The target was sulfopyruvate decarboxylase from Archaea, or possibly one domain of it. The site was a largely helical surface, bordered by strands and loops, and the design was a 67-residue minibinder. All structures and effects described here came from computation, not experiment.

Target sequence: MTPALRGAVLRLLAHVILSSLLEAKVDFAVSVPASLFAEVLMKIESYGIKHVIVTREEEGVGVAAGAYLGGRRPAILMQNSGLGNCLNALLSLNKTFGIPLLMLIAQRGWRREKIVAQIPMGEATIPILKAACIPFYLPGSLQELSVEIVEAAELAWVRELPVAVIVREGLRNEENRRH

Starting binder: SRALKVIKEELKDDPELAEKIEEIIKLARSGNYEEAKKKVREVLKEYPDKLESHPKIKVLLKYILYI

The two are predicted to dock like this:
Amino acid sequence: MTPALRGAVLRLLAHVILSSLLEAKVDFAVSVPASLFAEVLMKIESYGIKHVIVTREEEGVGVAAGAYLGGRRPAILMQNSGLGNCLNALLSLNKTFGIPLLMLIAQRGWRREKIVAQIPMGEATIPILKAACIPFYLPGSLQELSVEIVEAAELAWVRELPVAVIVREGLRNEENRRH
Amino acid sequence: SRALKVIKEELKDDPELAEKIEEIIKLARSGNYEEAKKKVREVLKEYPDKLESHPKIKVLLKYILYI
């Protein structure tokens, strides 16, 4: 994939994510920057979503929890390797106090991962979420991504717990594949 | 909300602190962000020992400052 084509794919992904966050009524986002979300992070405030950047995912979970207590509908944007940095906070804050959180998790260590150190965490992402009893969605297309972000947010608010959406590079329009 | 109920149960032996935290949450949820933040700072100064005994509540209070 050429750099220009990859840039266009990332911009389309960002549009889908941002439009879906608005539909989900997310009004606060906290992030630890991940390259998959670079276009999202650049544009998120232009969509009317307050955005805070943090250096560690544990802090991000805390910031989102405080925002929720203050009446916001928060999302966290992070890489899957960050689960190791925030699992305790997800359990000791969100699950313990019944605090909703929409989690958008960029998955590294998935197909075509080039960095050897990312492969173990790529394989562990879903098992970690299952062991923590954190519901998750695995959209296989851009259309599924848009629907499942909204469903995940609603589930998080109804159940009062964190819910994850796993975002993989290379998502395509589902309609182009069915015919 | 479940969060406020859990906070109140954890602070059942400290009802004055629980009431002040409820006031902070109500202020923030009504859009009075600067007053809510001011009260967070006051509570952090006024109850240092009690909040050290409740570290997750202390963390939640501090992070309200980001709203």

Each candidate carried one substitution in the binder and was compared with the baseline, the best design up to that point.

Ile7Val shortened a residue in the binder's first helix that rested against the target's Phe97. Predicted binding went down sharply. No reliable pose emerged, so the new contacts were unknown, though valine may have been too short to support the aromatic ring.

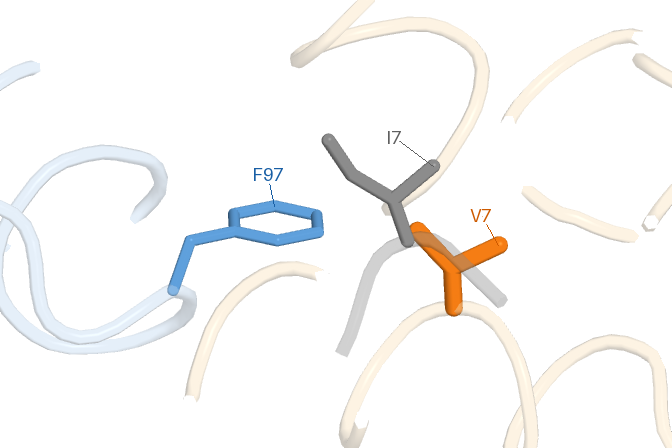
Ile7Val beside target Phe97, with the old side chain gray, the new one orange and target residues blue. These views use one predicted model apiece and draw its polar contacts as dashes; the text counts only contacts that most of the models share.

Glu10Gln changed a residue one turn along the same helix, which only grazed the target's Phe97. The predicted effect was stronger binding, and this candidate became the baseline. Gln10 packed against Phe97, probably because a neutral amide is easier to place beside a hydrophobic ring than a charged carboxylate.

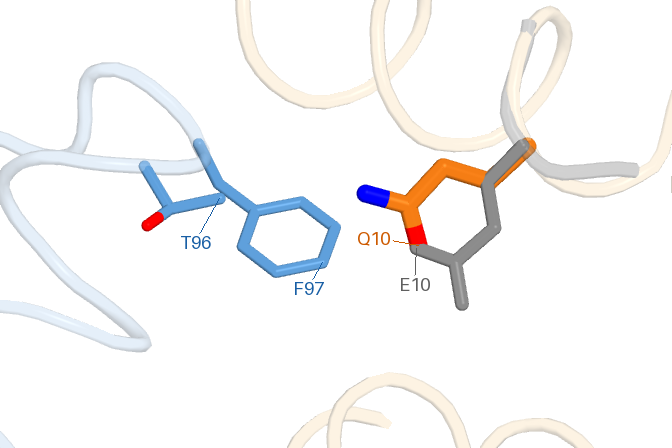
Glu10Gln with target Thr96 and Phe97.

Ile7Glu put an acid in place of the isoleucine lying against the target's Phe97. Following it, the target was predicted to be bound far worse than by the baseline. Glu7 hardly reached the ring, and the binder's Lys56 stopped packing against target Ser92. Taken with the valine result, this suggested that position 7 needed both nonpolar character and sufficient length.

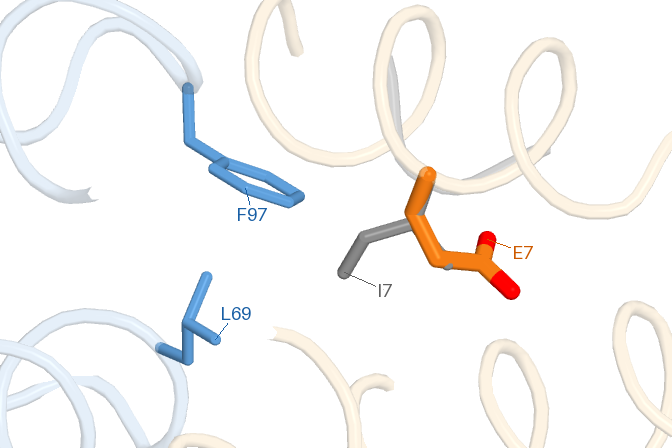
Ile7Glu with target Leu69 and Phe97.

Ile25Phe enlarged a residue in the binder's second helix that only brushed the target's Leu69. The modelled interaction suffered badly. Phe25 did pack against Leu69, so the contacts did not explain the loss, though the bulky ring may have crowded the binder's own helices.

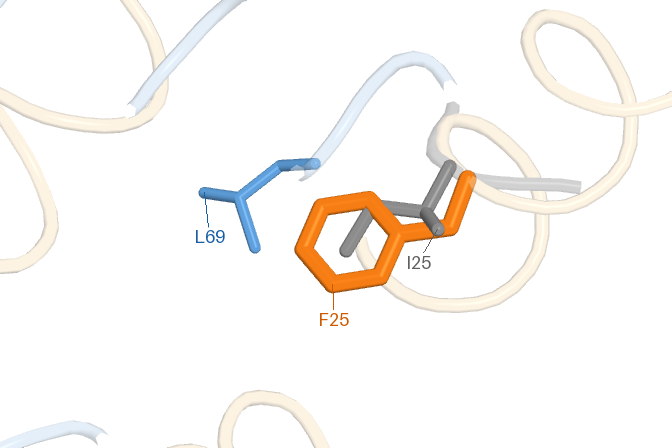
Ile25Phe beside target Leu69.

Arg29Met replaced a second-helix arginine that hydrogen-bonded to the target backbone at Tyr68 and Leu69 and lay against Gly71. Computed binding dropped steeply. Met29 made only glancing contact with target Leu69, Gly70 and Gly71. Backbone carbonyls at the end of a helix are good partners for arginine's hydrogen-bond donors, which the methionine side chain lacks.

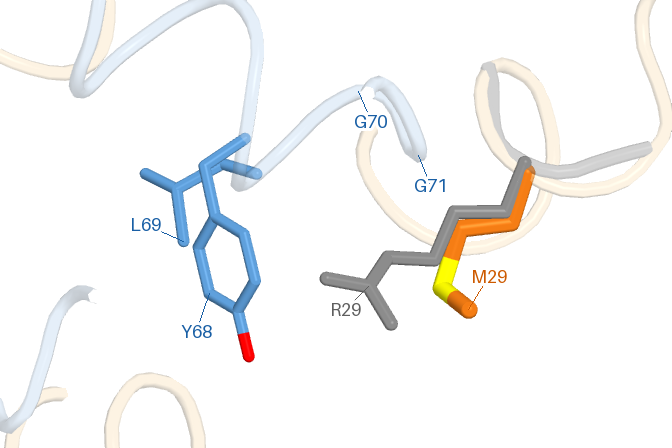
Arg29Met with target Tyr68, Leu69, Gly70 and Gly71.

Arg2Lys exchanged one basic residue for another at the start of the first helix, where arginine lay against the target's Gly98. Binding was expected to be neither stronger nor weaker, and the baseline stood. Lys2 contacted target Phe97 as well as Gly98, and either long, flexible side chain apparently served here.

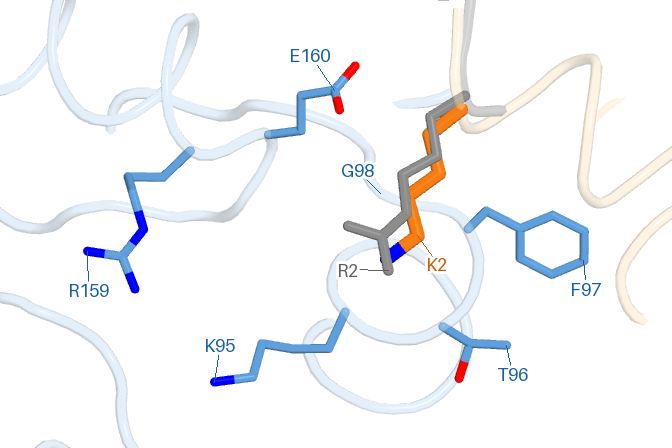
Arg2Lys with target Phe97, Gly98 and nearby residues.

Val59Ile lengthened a residue in the binder's fifth helix that scarcely touched the target's Leu93. The target was predicted to be bound about as well as before, so valine stayed. Ile59 remained just as marginal a contact, suggesting that the extra carbon found nothing useful to fill.

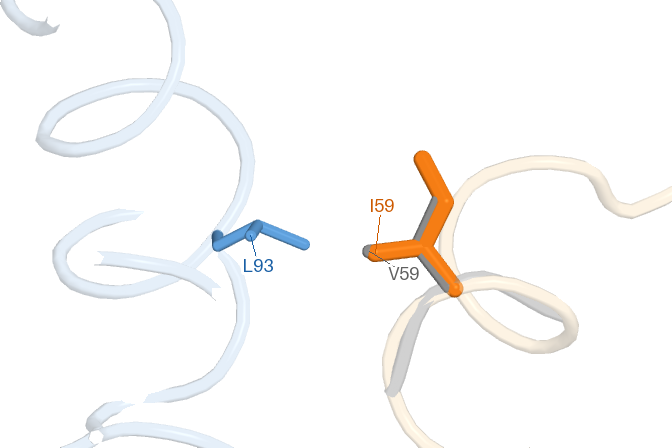
Val59Ile beside target Leu93.

Tyr66His altered the far end of the fifth helix, where tyrosine packed against the target's Val52 and Val63. The predicted interaction suffered. His66 lost Val52 and only skimmed Val63, although the binder's Arg2 gained a hydrogen bond to target Glu160. The smaller, more polar ring probably covered the valines poorly.

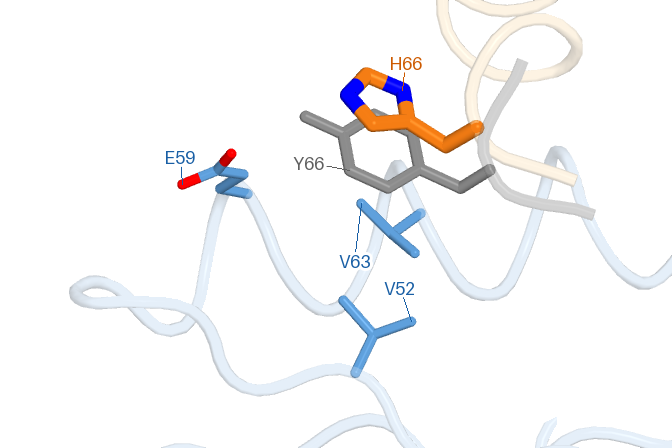
Tyr66His with target Val52, Glu59 and Val63.

Tyr66Glu replaced the same ring over the target's Val52 and Val63 with an acid. Predicted binding went down. Glu66 kept only faint contact with Val63, and the binder's Ile64 came away from target Gly66. Both replacements at this position suggested that the patch preferred a broad, largely nonpolar face.

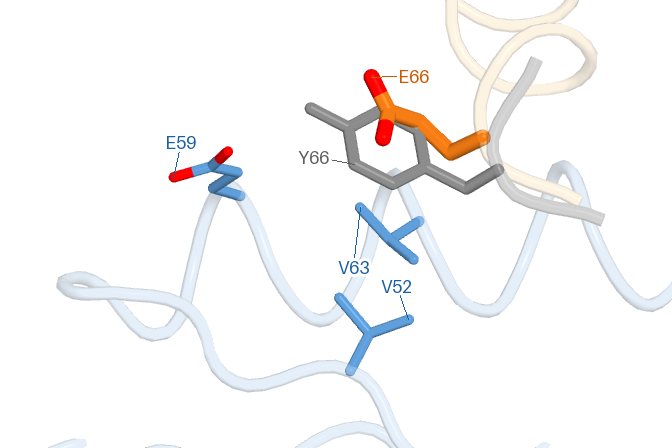
Tyr66Glu with target Val52, Glu59 and Val63.

Arg29Ile put a branched hydrophobic residue where arginine bonded to the target's Tyr68 and Leu69 backbone and touched Gly71. The computed effect was much weaker binding. Ile29 made a backbone-to-backbone hydrogen bond with Leu69, but the binder's Tyr33 lost its packing on target Arg72, and Tyr66 its packing on target Val52. As with methionine, the missing side-chain donors were the probable cause.

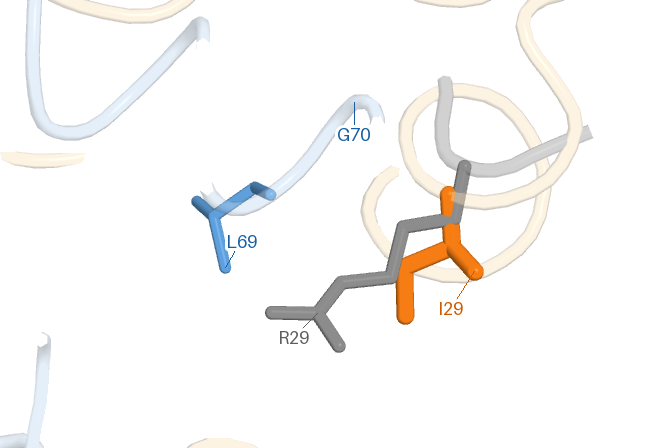
Arg29Ile with target Leu69 and Gly70, the old binder laid onto the new pose.

Ile64Met changed a fifth-helix residue that sat against the target's Gly66 and Leu69. Following it, the target was predicted to be bound better, and the candidate became the baseline, carrying Gln10 with it. Met64 touched the same residues, so the contacts alone did not explain the gain. An unbranched, flexible chain may have settled more closely onto the shallow surface at the glycine.

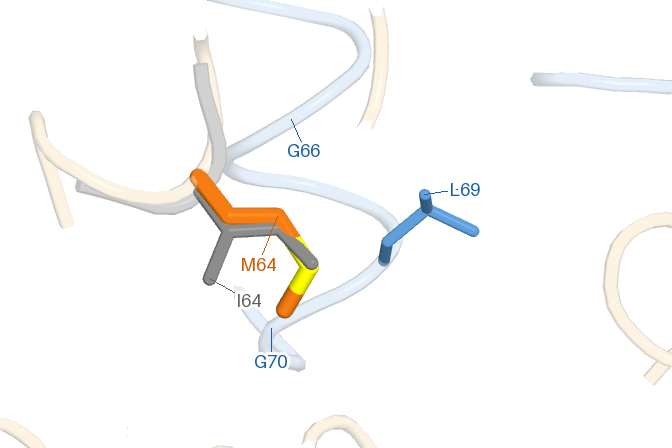
Ile64Met with target Gly66, Leu69 and Gly70.

Tyr63Gly removed a fifth-helix side chain that packed against the target's Glu59, Gly62 and Val63. The modelled interaction benefited, and Gly63 joined the baseline. The glycine only brushed target Gly62, Val63, Gly66 and Ala67. However, the binder's Val59 now packed against target Gly62 and its Tyr66 against target Phe28, while its Arg29 lost packing on target Gly70. Removing the ring plausibly let the helix seat more closely, outweighing glycine's usual cost to helix stability.

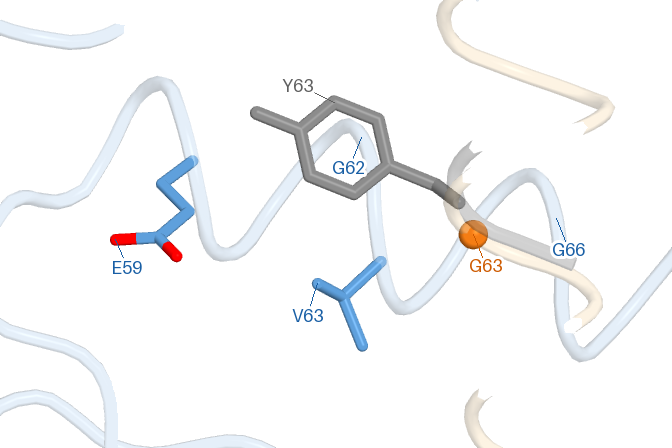
Tyr63Gly with target Glu59, Gly62, Val63 and Gly66.

Ala28Ser added a hydroxyl to a second-helix residue resting on the target's Gly70. Predicted binding stayed put, and alanine was retained. Ser28 kept the packing and hydrogen-bonded to the Gly70 backbone, but that bond may only have repaid the cost of taking the hydroxyl out of water.

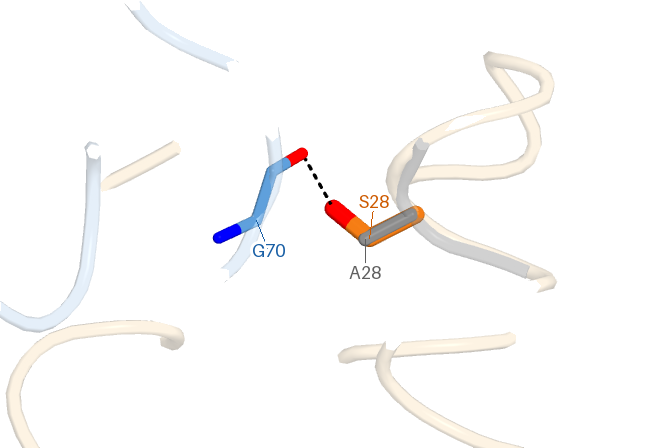
Ala28Ser beside target Gly70.

Tyr33His shrank a ring in the binder's third helix that lay against the target's Arg72. Binding was expected to change little, and the baseline was kept. His33 made only light contact with target Gly70 and Arg72, which suggested that close packing here contributed little.

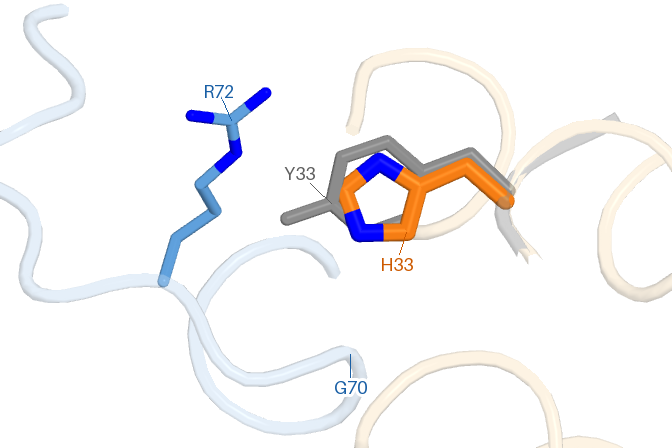
Tyr33His with target Gly70 and Arg72.

Lys56Arg replaced a fifth-helix lysine that hydrogen-bonded to the target's Ser92 and packed against Leu93 and Phe97. The target was predicted to be bound about as well as by the baseline, so lysine stayed. Arg56 preserved those contacts, added packing on target Ala89 and formed a salt bridge with target Glu58. Competition from water may have left the new charge pair with little net value.

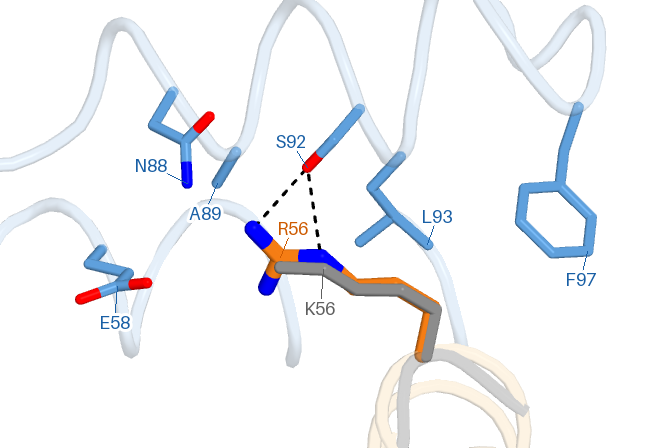
Lys56Arg with target Glu58, Ala89, Ser92, Leu93 and Phe97.

The best design overall combined Glu10Gln, Ile64Met and Tyr63Gly. It was predicted to bind far better than the starting design, with a confidently modelled interface.

Final binder: SRALKVIKEQLKDDPELAEKIEEIIKLARSGNYEEAKKKVREVLKEYPDKLESHPKIKVLLKGMLYI

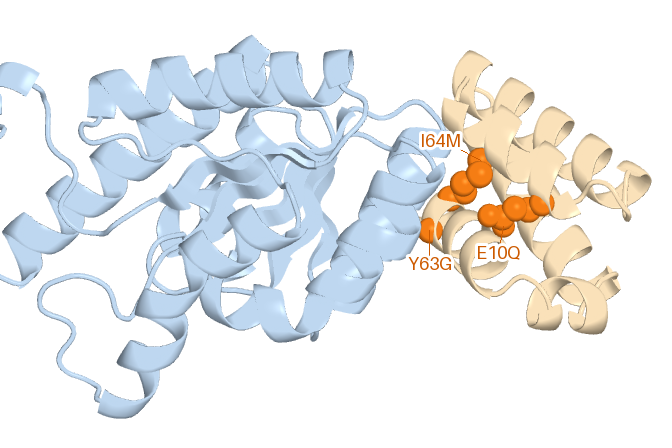
The final complex, with the target pale blue, the binder pale orange and the side chains that differ from the start as orange spheres.

The predictions favored a binder that surrounded the target's Phe97 with uncharged side chains. Binder Val6, Ile7, Gln10, Ile57 and Leu60 all packed there, although only positions 7 and 10 were varied. Position 7 did best with isoleucine, and position 10 with an amide rather than an acid. At the end of the target helix, the backbone of Tyr68 and Leu69 called for side-chain hydrogen-bond donors, supplied by the binder's Arg29.

Along the target's glycine-rich helical face, the models preferred no side chain over tyrosine at binder position 63, and flexible methionine at 64. They also favored a large aromatic ring at 66 to cover target Phe28, Val52 and Val63. Binder positions 2, 28, 33, 56 and 59 tolerated conservative changes, and extra contacts there brought no clear predicted gain. The changes to avoid were shortening or charging position 7, placing a bulky ring at 25, making 29 hydrophobic, and putting a smaller polar residue at 66.